Design review: an antibody Fv against a DUF6869 domain-containing protein

The target is a DUF6869 domain-containing protein from the PVC group of bacteria, and the sequence used here may be one domain of a longer chain. The binder is an antibody Fv, made of a VH and a VL domain.

Target sequence: MENANQIKKVSTLVDAWFAGEHTMFDSCTEEPEIAWQAILEISQRDLTDEQRALLAGGPLETLLSWHGGSFIDRVVDEAKRSPRFRHLLGGVWRQDMPEEIWERIIKLRKDVW

Starting design: VH: EVQLVESGGGLVQPGGSLRLSCAASGFTISIVYMSWVRQAPGKGLEWVSVISYAGSTSYADSVKGRFTISRHNSKNTLYLQMNSLRAEDTAVYYCARLLLGLDVWGQGTTVTVSS VL: DIVMTQSPSFLSASVGDRVTITCRASQGIINDLAWYQQKPGKAPKLLIYAASKLKSGVPSRFSGSGSGTEFTLTISSLQPEDFATYYCQQDFDPFLLTFGQGTKLEIK

Predicted starting complex, target first:
């Protein structure tokens, strides 16, 4: 019941993002677990370079800026498992990330590929 | 069609103020970084200011404290408020989208600071 | 600040020549480098992003390479319409964007 509600919330965010309704900012700050699942699902699709940059520089960067401590280990793990997710990290800038979080992103962009 | 159109340039005296506008069409400015870049006559490109997806702003040292970048999301318009203008601020001012590099540019608006 | 240094500042070449312009960053920027072309009286135009990715609609004679601190823009066979000034620019730190000083390319 709770899992089905979360799946529907994730699906709604994904559909909205592809429809051009870029409403994920509030989810990234207020419902970060739902936003994370949406980012993962979108990242597995065949994205154009523009779509990838939009996902990286908006939602993913926002999630890391507000909740980096909670997600950085998962970001590292996903980048190791998924070439598509790894490619996404190339579009992430520091913005307001704590230095510790940003240093882990930079190391991942440099060393793994 | 993705397009940026600047307006609001003109002749202004030293110490004066001017507000530049940049109207965007074909994309939503609140989902990307937006930037102002200027070019003095016969000179290279100089970055002026940026506003991020999240609304955070930054400025070149040469304009910090005098210029303010802002956006009005429902109008899909970027602004540059320029105060305490100096002769060295004379330039063509471009707005640009920062996504895959500075991938969309306006045609520029000319600001001339002279008595 | 990340200082971007282009070389040469001025270049003269003939139609058909292979031309290389270099850009050096004062610190590592991974591949967060773009190249722009600007013709007199016009806005700059993006050619290359992410050091080596060709923007859609840009002729394939343009290519970019490099990573870290050393980058190159290459025009494989120079055409008359390539007369312009070329700039590199880092977006590794989008809150302190910096451009190279430019390379003016003249066609003999």
């Amino acid at each position: 019941m709770e899992n089905a509600n979360q799946i529907k919330k994730v699906s709604t965010l994904v559909d909205a993002w592809f429809a051009g309704e870029h409403t994920m900012f509030d989810s990234c700050t207020e419902e970060p677990e739902i936003a994370w699942q949406a980012i993962l699902e979108i990242s597995q699709r065949d994205l154009t370079d523009e779509q990838r940059a939009l996902l990286a520089g908006g939602p993913l960067e926002t999630l890391l800026s507000w909740h980096g401590g909670s997600f950085i280990d998962r970001v590292v793990d996903e980048a190791k498992r998924s070439p598509r997710f790894r490619h996404l990290l190339g579009g992430v800038w520091r913005q307001d990330m704590p230095e510790e979080i940003w240093e882990r992103i930079i190391k991942l962009r440099k060393d793994v590929w | 069609e993705v397009q940026l159109v600047e307006s609001g340039g003109g002749l202004v005296q030293p110490g004066g103020s001017l507000r530049l506008s940049c109207a965007a069409s074909g994309f939503t400015i609140s989902i990307v970084y937006m930037s102002w870049v200027r070019q003095a006559p016969g000179k290279g490109l100089e970055w002026v200011s940026v506003i991020s997806y999240a609304g955070s702003t930054s400025y070149a040292d040469s304009v910090k404290g005098r210029f303010t970048i802002s956006r009005h999301n429902s109008k899909n318009t970027l602004y540059l408020q320029m105060n305490s203008l100096r002769a060295e601020d004379t330039a063509v001012y471009y707005c640009a989208r920062l996504l895959l590099g500075l991938d969309v540019w306006g045609q520029g608006t000319t600001v001339t600071v002279s008595s | 600040d990340i200082v971007m240094t282009q070389s040469p500042s001025f270049l003269s070449a003939s139609v058909g020549d292979r031309v290389t312009i270099t850009c050096r960053a004062s610190q590592g920027i991974i591949n967060d480098l773009a190249w722009y072309q600007q013709k007199p009286g016009k806005a700059p135009k993006l050619l290359i992003y992410a050091a080596s990715k060709l923007k859609s609609g840009v002729p394939s004679r343009f290519s970019g390479s490099g990573s870290g601190t050393e980058f190159t823009l290459t025009i494989s066979s120079l055409q008359p319409e390539d007369f312009a000034t070329y700039y590199c620019q880092q977006d590794f730190d989008p809150f302190l964007l910096t451009f190279g000083q430019g390379t003016k390319l003249e066609i003999k």

Residues are numbered sequentially along each chain. The site is mostly helical, with F25, D49, E50, A53, L54, G57, G58, E61, T62, H87, G90, W102, I106, R109 and K110 on helices and H22, W93, Q95 and D96 in loops. It mixes acidic residues, exposed aromatic rings and a basic patch at R109 and K110. Every structure and outcome below was computed by a structure prediction model, with effects inferred from its own score for the interface; nothing was measured.

The first variant combined VH I31L, VH S52R, VL F92Y and VL P94N. In the starting design, VH I31 in CDR-H1 touched target H22 and L54, VH S52 in CDR-H2 hydrogen-bonded to Q95, VL F92 in CDR-L3 lay against W102 and I106, and VL P94 met W93. Predicted binding was reduced, and the start remained the running best. L31 kept H22 but not L54, R52 touched Q95 without the hydrogen bond, Y92 lost W102, and N94 still met W93. The lost contacts may account for the drop, but the four mutations cannot be separated.

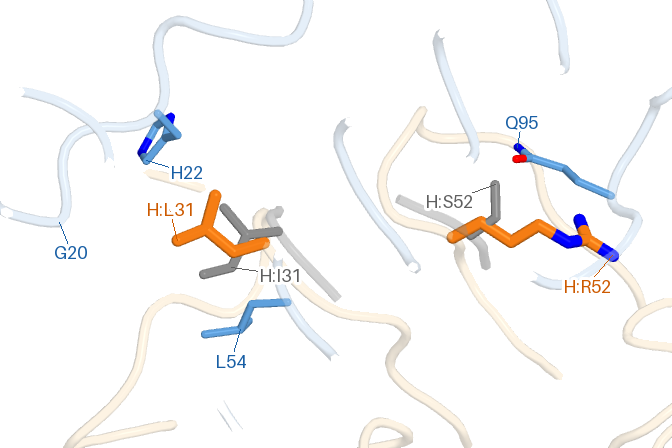
VH I31L and S52R near target G20, H22, L54 and Q95, with the old side chains gray, the new ones orange and the target's residues blue. Each close-up shows one of several predicted models, with close polar atoms joined by dashes; only those that persist from model to model count as bonds in the text.

The next variant paired VH T57I with VL Y49W. VH T57, in CDR-H2, had no steady contact with the target; VL Y49, a framework residue, hydrogen-bonded to D49 and lay against it. Predicted binding was improved, and both mutations were carried into the running best. W49 kept its contact with D49 but not the hydrogen bond, while I57 still touched nothing steadily. The contacts do not explain the gain, nor show which mutation brought it.

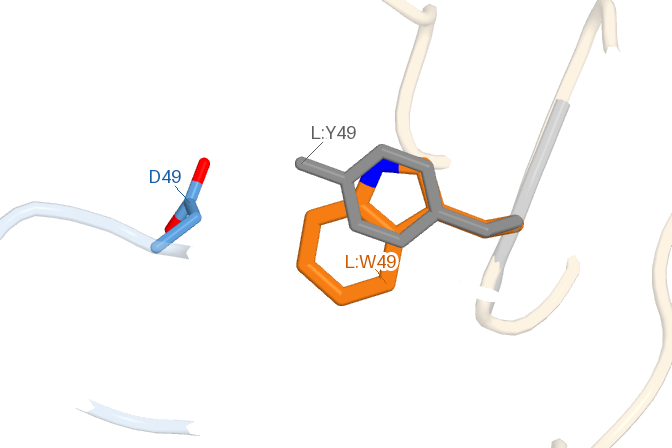
VL Y49W beside target D49.

VH S52E, VH A54P, VH S56F and VL F92W were then tried together. The three CDR-H2 residues made only marginal contacts, S52 and S56 around Q95 and D96, A54 near F25 and Q95; VL F92 now leaned on W102 alone. The set was predicted to be strongly damaging, and none of it was kept. Yet E52 hydrogen-bonded to Q95, P54 met F25, F56 met Q95, and W92 reached both W102 and I106. More contacts did not mean a better score here, and the contacts give no reason why.

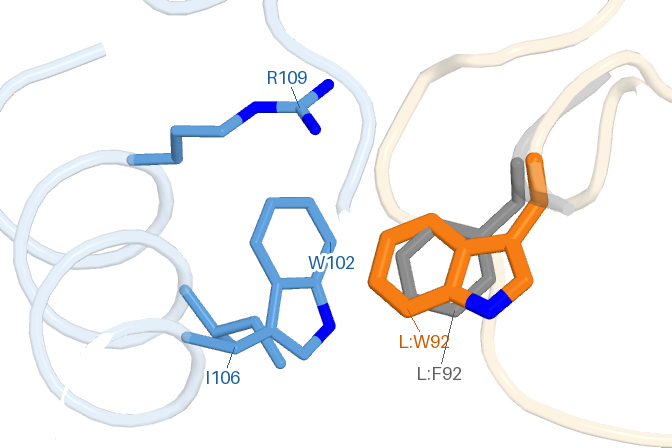
VL F92W with target W102, I106 and R109.

Another variant carried VH T28V, VH L99I, VL I30Y and VL N31V. VH T28 touched H22, and VH L99 in CDR-H3 sat against E50, A53 and L54. In CDR-L1, VL I30 covered R109 and K110, with N31 grazing R109. Computed binding went down sharply, and the running best stood. I99 lost A53, Y30 moved to I106 and away from the two basic residues, and V28 and V31 made only fleeting contacts. The loosened hold on the basic patch may have contributed, though no single mutation can be blamed.

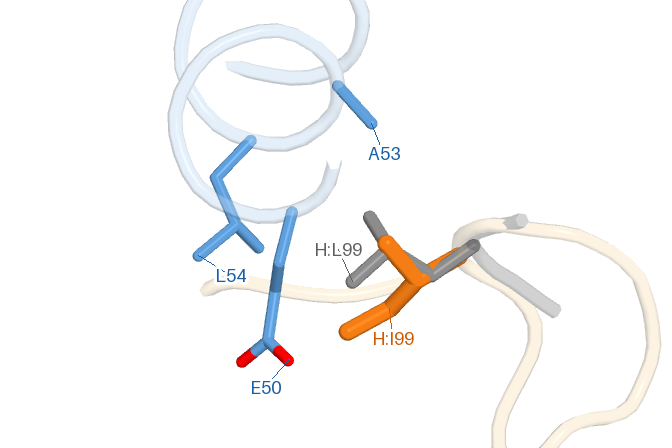
VH L99I with target E50, A53 and L54.

Next came VH Y33F, VH A54G, VH S56W and VL D91Q. VH Y33, in CDR-H1, hydrogen-bonded to E61 and also lay against W93. VL D91, in CDR-L3, touched W93 and hydrogen-bonded to it through its own backbone; A54 and S56 contributed little. The combination was expected to hurt badly, and it was set aside. F33 kept W93 but lost E61, and Q91 only grazed W93, even though W56 now met Q95 and D96. A likely factor is that phenylalanine has no hydroxyl to bond with E61.

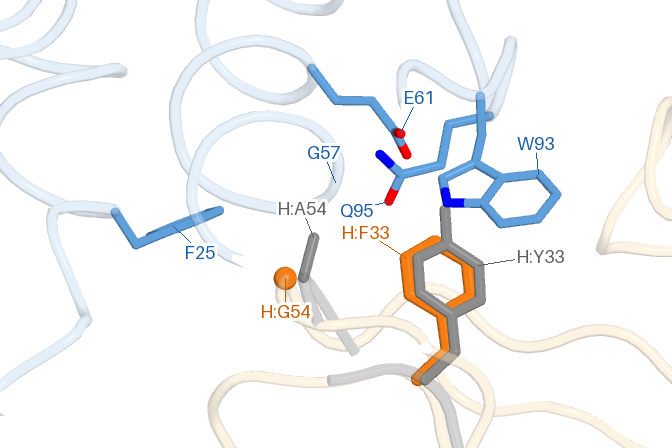
VH Y33F and A54G near target F25, G57, E61, W93 and Q95.

VH R97L was tested alone. R97, in CDR-H3, formed a salt bridge with E50. The change was computed to be highly unfavorable, so arginine stayed. L97 had no steady contact with the target. VL K55 formed a new salt bridge with E50 and VH S52 a hydrogen bond to Q95, but neither made up the difference. Leucine carries no charge to pair with E50, which probably explains the loss.

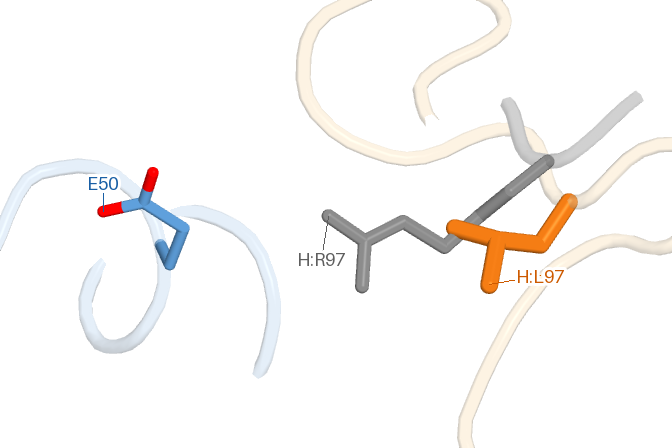
VH R97L facing target E50.

VH Y33T and VL D91F formed the following variant, returning to the tyrosine that met E61 and W93 and the aspartate that touched W93 and bonded to it through its backbone. Predicted binding was reduced, and neither mutation was kept. T33 merely brushed Q95; F91 still lay against W93, without the backbone hydrogen bond. Threonine is probably too small to replace tyrosine's contacts, though the pair was not split.

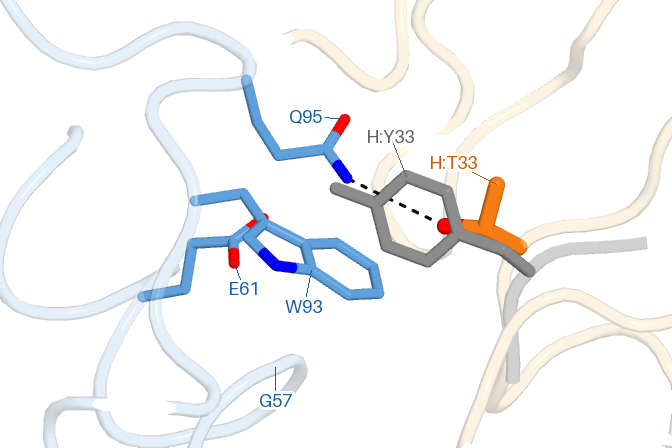
VH Y33T near target G57, E61, W93 and Q95.

VH R97N was combined with VL I30V, again involving the arginine paired with E50 and the isoleucine covering R109 and K110. The pair was predicted to be severely damaging and went no further. N97 had no steady contact, while V30 kept both of its partners. The absent positive charge opposite E50 is the likelier cause, in line with R97L.

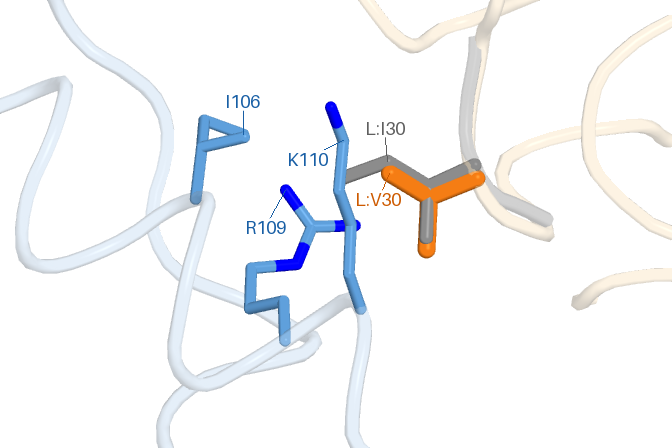
VL I30V with target I106, R109 and K110.

VH S56K came as a single mutation. The serine in CDR-H2 had made only slight contact with Q95 and D96. This change was computed to be favorable, and K56 joined the running best. The lysine formed a salt bridge with D96 and hydrogen-bonded to the backbone of Q95. Its positive charge beside an acidic residue is the likely reason, and here the gain belongs to one mutation.

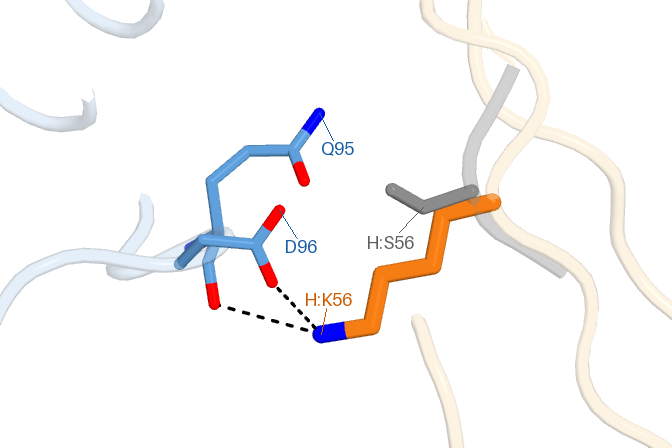
VH S56K with target Q95 and D96.

VH R97H and VL I30K were introduced together, at the residues meeting E50 and the R109 and K110 patch. Computed binding went down steeply, and the running best was unchanged. H97 made no steady contact, and K30 left the patch for V112. Besides the lost salt bridge, a lysine near R109 and K110 would probably be repelled by like charge, but the two effects cannot be weighed separately.

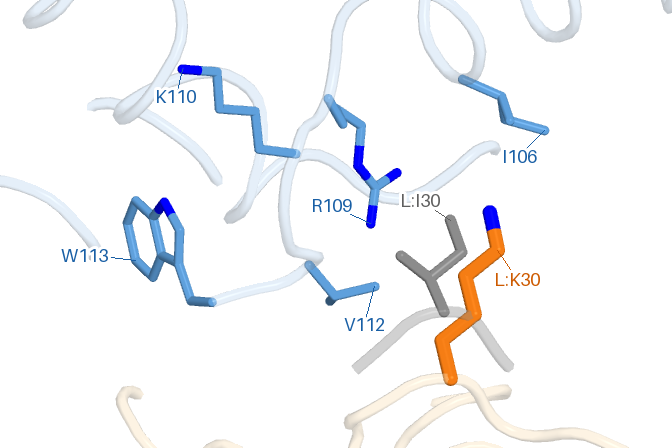
VL I30K with target I106, R109, K110, V112 and W113.

A broader variant joined VH I31D, VH Y33G, VH R97Y and VL F92Y. The original residues met H22 and L54 (I31), E61, Q95 and W93 (Y33), E50 (R97) and W102 (F92). The set was expected to hurt greatly, and it was rejected. The model gave no dependable placement for the complex, so new contacts cannot be read. Removing R97's charge is one plausible contributor among several.

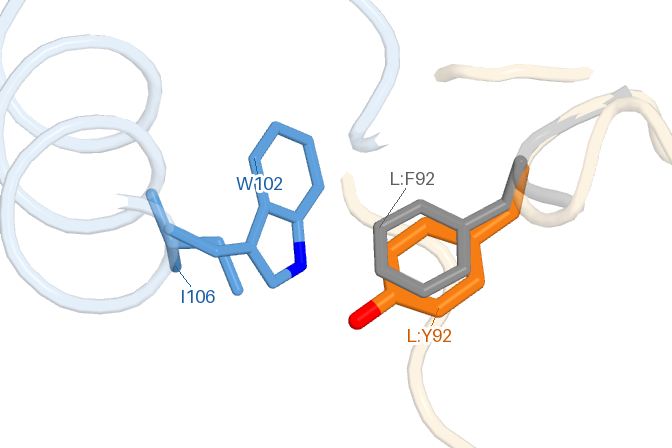
VL F92Y near target W102 and I106, with the variant laid onto the earlier design's pose.

VH Y33V, VH R97H, VL D91T and VL F95L followed. Y33, R97 and D91 held E61, Q95, E50 and W93 between them, and VL F95 in CDR-L3 lay against Q95. Predicted binding was again much reduced, and all four were discarded. Once more the predicted placement was too uncertain to interpret contact by contact. Valine cannot form tyrosine's side-chain hydrogen bonds, which may be part of the story.

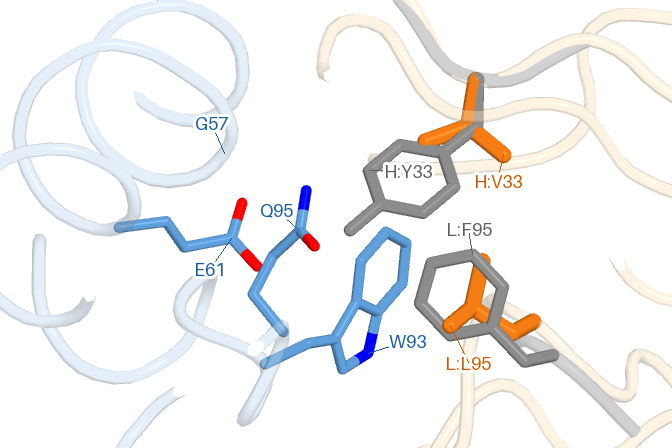
VH Y33V and VL F95L near target G57, E61, W93 and Q95, with the variant laid onto the earlier design's pose.

Then VH T28P, VH S58G, VL N31D and VL D91Y were changed at once. VH T28 and S58 had no steady contact, VL N31 only skimmed R109, and VL D91 met W93 through both surface contact and its backbone hydrogen bond. The group was predicted to be advantageous, and all four mutations entered the running best. D31 formed a salt bridge with R109, Y91 lay against W93 without the backbone bond, and VL K53 hydrogen-bonded to H87. The new acid beside R109 probably helped, but its share was not isolated.

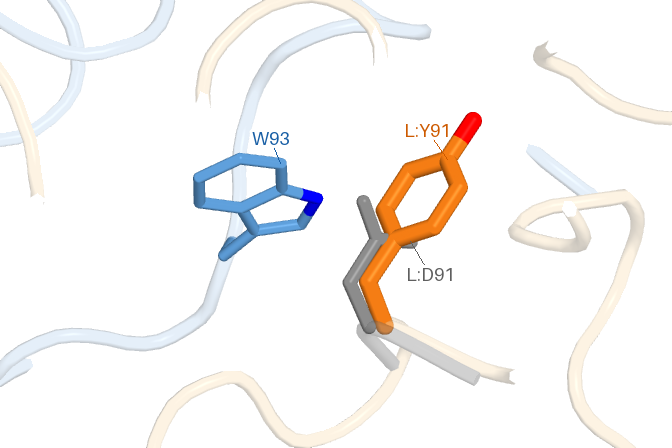
VL D91Y beside target W93.

VH I31Q, VH A54N, VH L100I and VL K53Y were tried on that design. VH I31 touched H22, F25 and L54, A54 grazed Q95, L100 in CDR-H3 met D49, and VL K53 in CDR-L2 hydrogen-bonded to H87. Computed binding went down, and the running best was retained. Q31 gained hydrogen bonds to H22 and the backbone of G20 but lost L54; N54 bonded to Q95; I100 only skimmed D49; Y53 touched H87 without a hydrogen bond. The extra polar contacts evidently did not compensate, perhaps because glutamine suits a leucine neighbor less well than isoleucine.

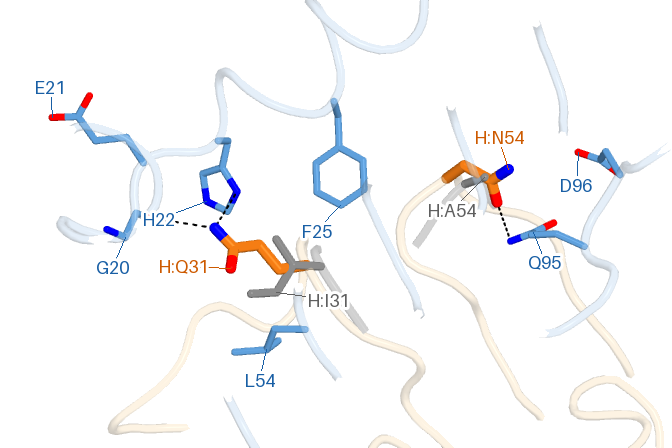
VH I31Q and A54N near target G20, E21, H22, F25, L54, Q95 and D96.

Next, VH Y53Q, VH L100E, VL I30H and VL Y91Q were combined. VH Y53, in CDR-H2, lay against F25, G57 and G58 and hydrogen-bonded to E61, Q95 and the backbones of G57 and G58. L100 met D49, I30 covered I106, R109 and K110, and Y91 met W93. The outcome was predicted to be far worse, and nothing was carried forward. Q53 kept several hydrogen bonds but lost F25; E100 formed a salt bridge with target R52; H30 lost R109; Q91 only grazed W93. Glutamine has no ring to set against F25, a probable part of the loss.

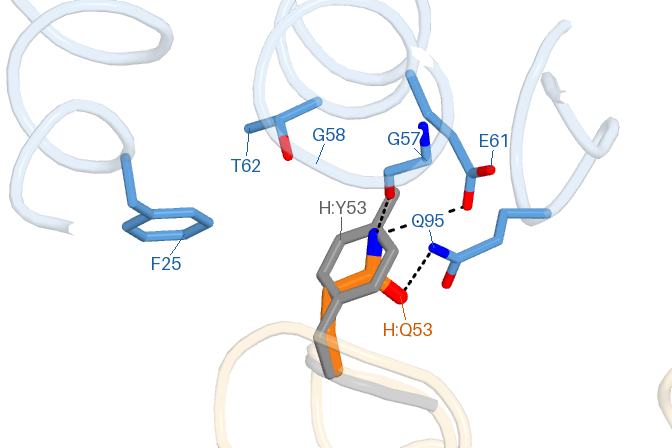
VH Y53Q near target F25, G57, G58, E61, T62 and Q95.

The last variant held VL I30E and VL D32W, both in CDR-L1. I30 covered I106, R109 and K110, and D32 formed a salt bridge with R109. Predicted binding was reduced, and both were dropped. E30 formed its own salt bridge with R109, but those from D31 and D32 were gone; W32 instead met G90, G91, V92 and W93. Trading two acidic partners of R109 for one may explain the decline.

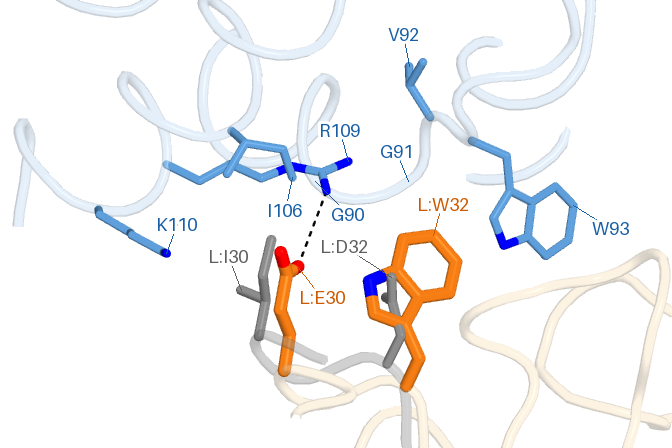
VL I30E and D32W near target G90, G91, V92, W93, I106, R109 and K110.

The overall best is therefore the design with VH T28P, S56K, T57I and S58G, and VL N31D, Y49W and D91Y. Its predicted binding is far better than the start's, and its predicted interface is confident.

Final design: VH: EVQLVESGGGLVQPGGSLRLSCAASGFPISIVYMSWVRQAPGKGLEWVSVISYAGKIGYADSVKGRFTISRHNSKNTLYLQMNSLRAEDTAVYYCARLLLGLDVWGQGTTVTVSS VL: DIVMTQSPSFLSASVGDRVTITCRASQGIIDDLAWYQQKPGKAPKLLIWAASKLKSGVPSRFSGSGSGTEFTLTISSLQPEDFATYYCQQYFDPFLLTFGQGTKLEIK

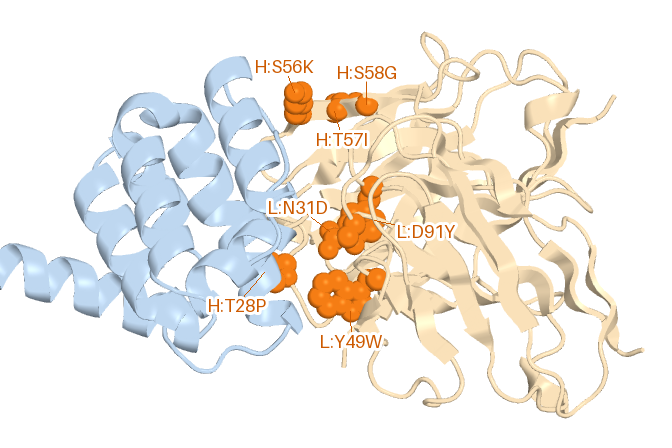
The whole final complex, with the target pale blue, the binder pale orange and the side chains that differ from the start as orange spheres.

What this target wants, as far as the predictions show, is charge matched to charge and aromatic rings kept in place. The clearest requirement is a positive residue at VH 97 opposite E50: leucine alone was strongly unfavorable, and every variant with asparagine, histidine or tyrosine there also fell far. The clearest gain is lysine at VH 56, beside D96; phenylalanine and tryptophan there appeared only in variants that scored much worse. On the light chain, the predictions favor acids at VL 31 and 32 facing R109, and the bulky, uncharged isoleucine at VL 30, where every replacement came in a poorer variant. Tyrosine is favored at VH 33, for E61, Q95 and W93, and at VH 53, for F25 and its hydrogen bonds. An aromatic at VL 91 suits W93, with tyrosine in the best design, though phenylalanine came in a weaker pair. Isoleucine at VH 31 and leucine at VH 99 and 100 are also best kept. Apart from VH R97L and VH S56K, these lessons rest on combined mutations and remain tentative. The things to avoid are losing the charge at VH 97, placing a positive charge near R109 and K110, and trusting added contacts alone as a sign of better binding.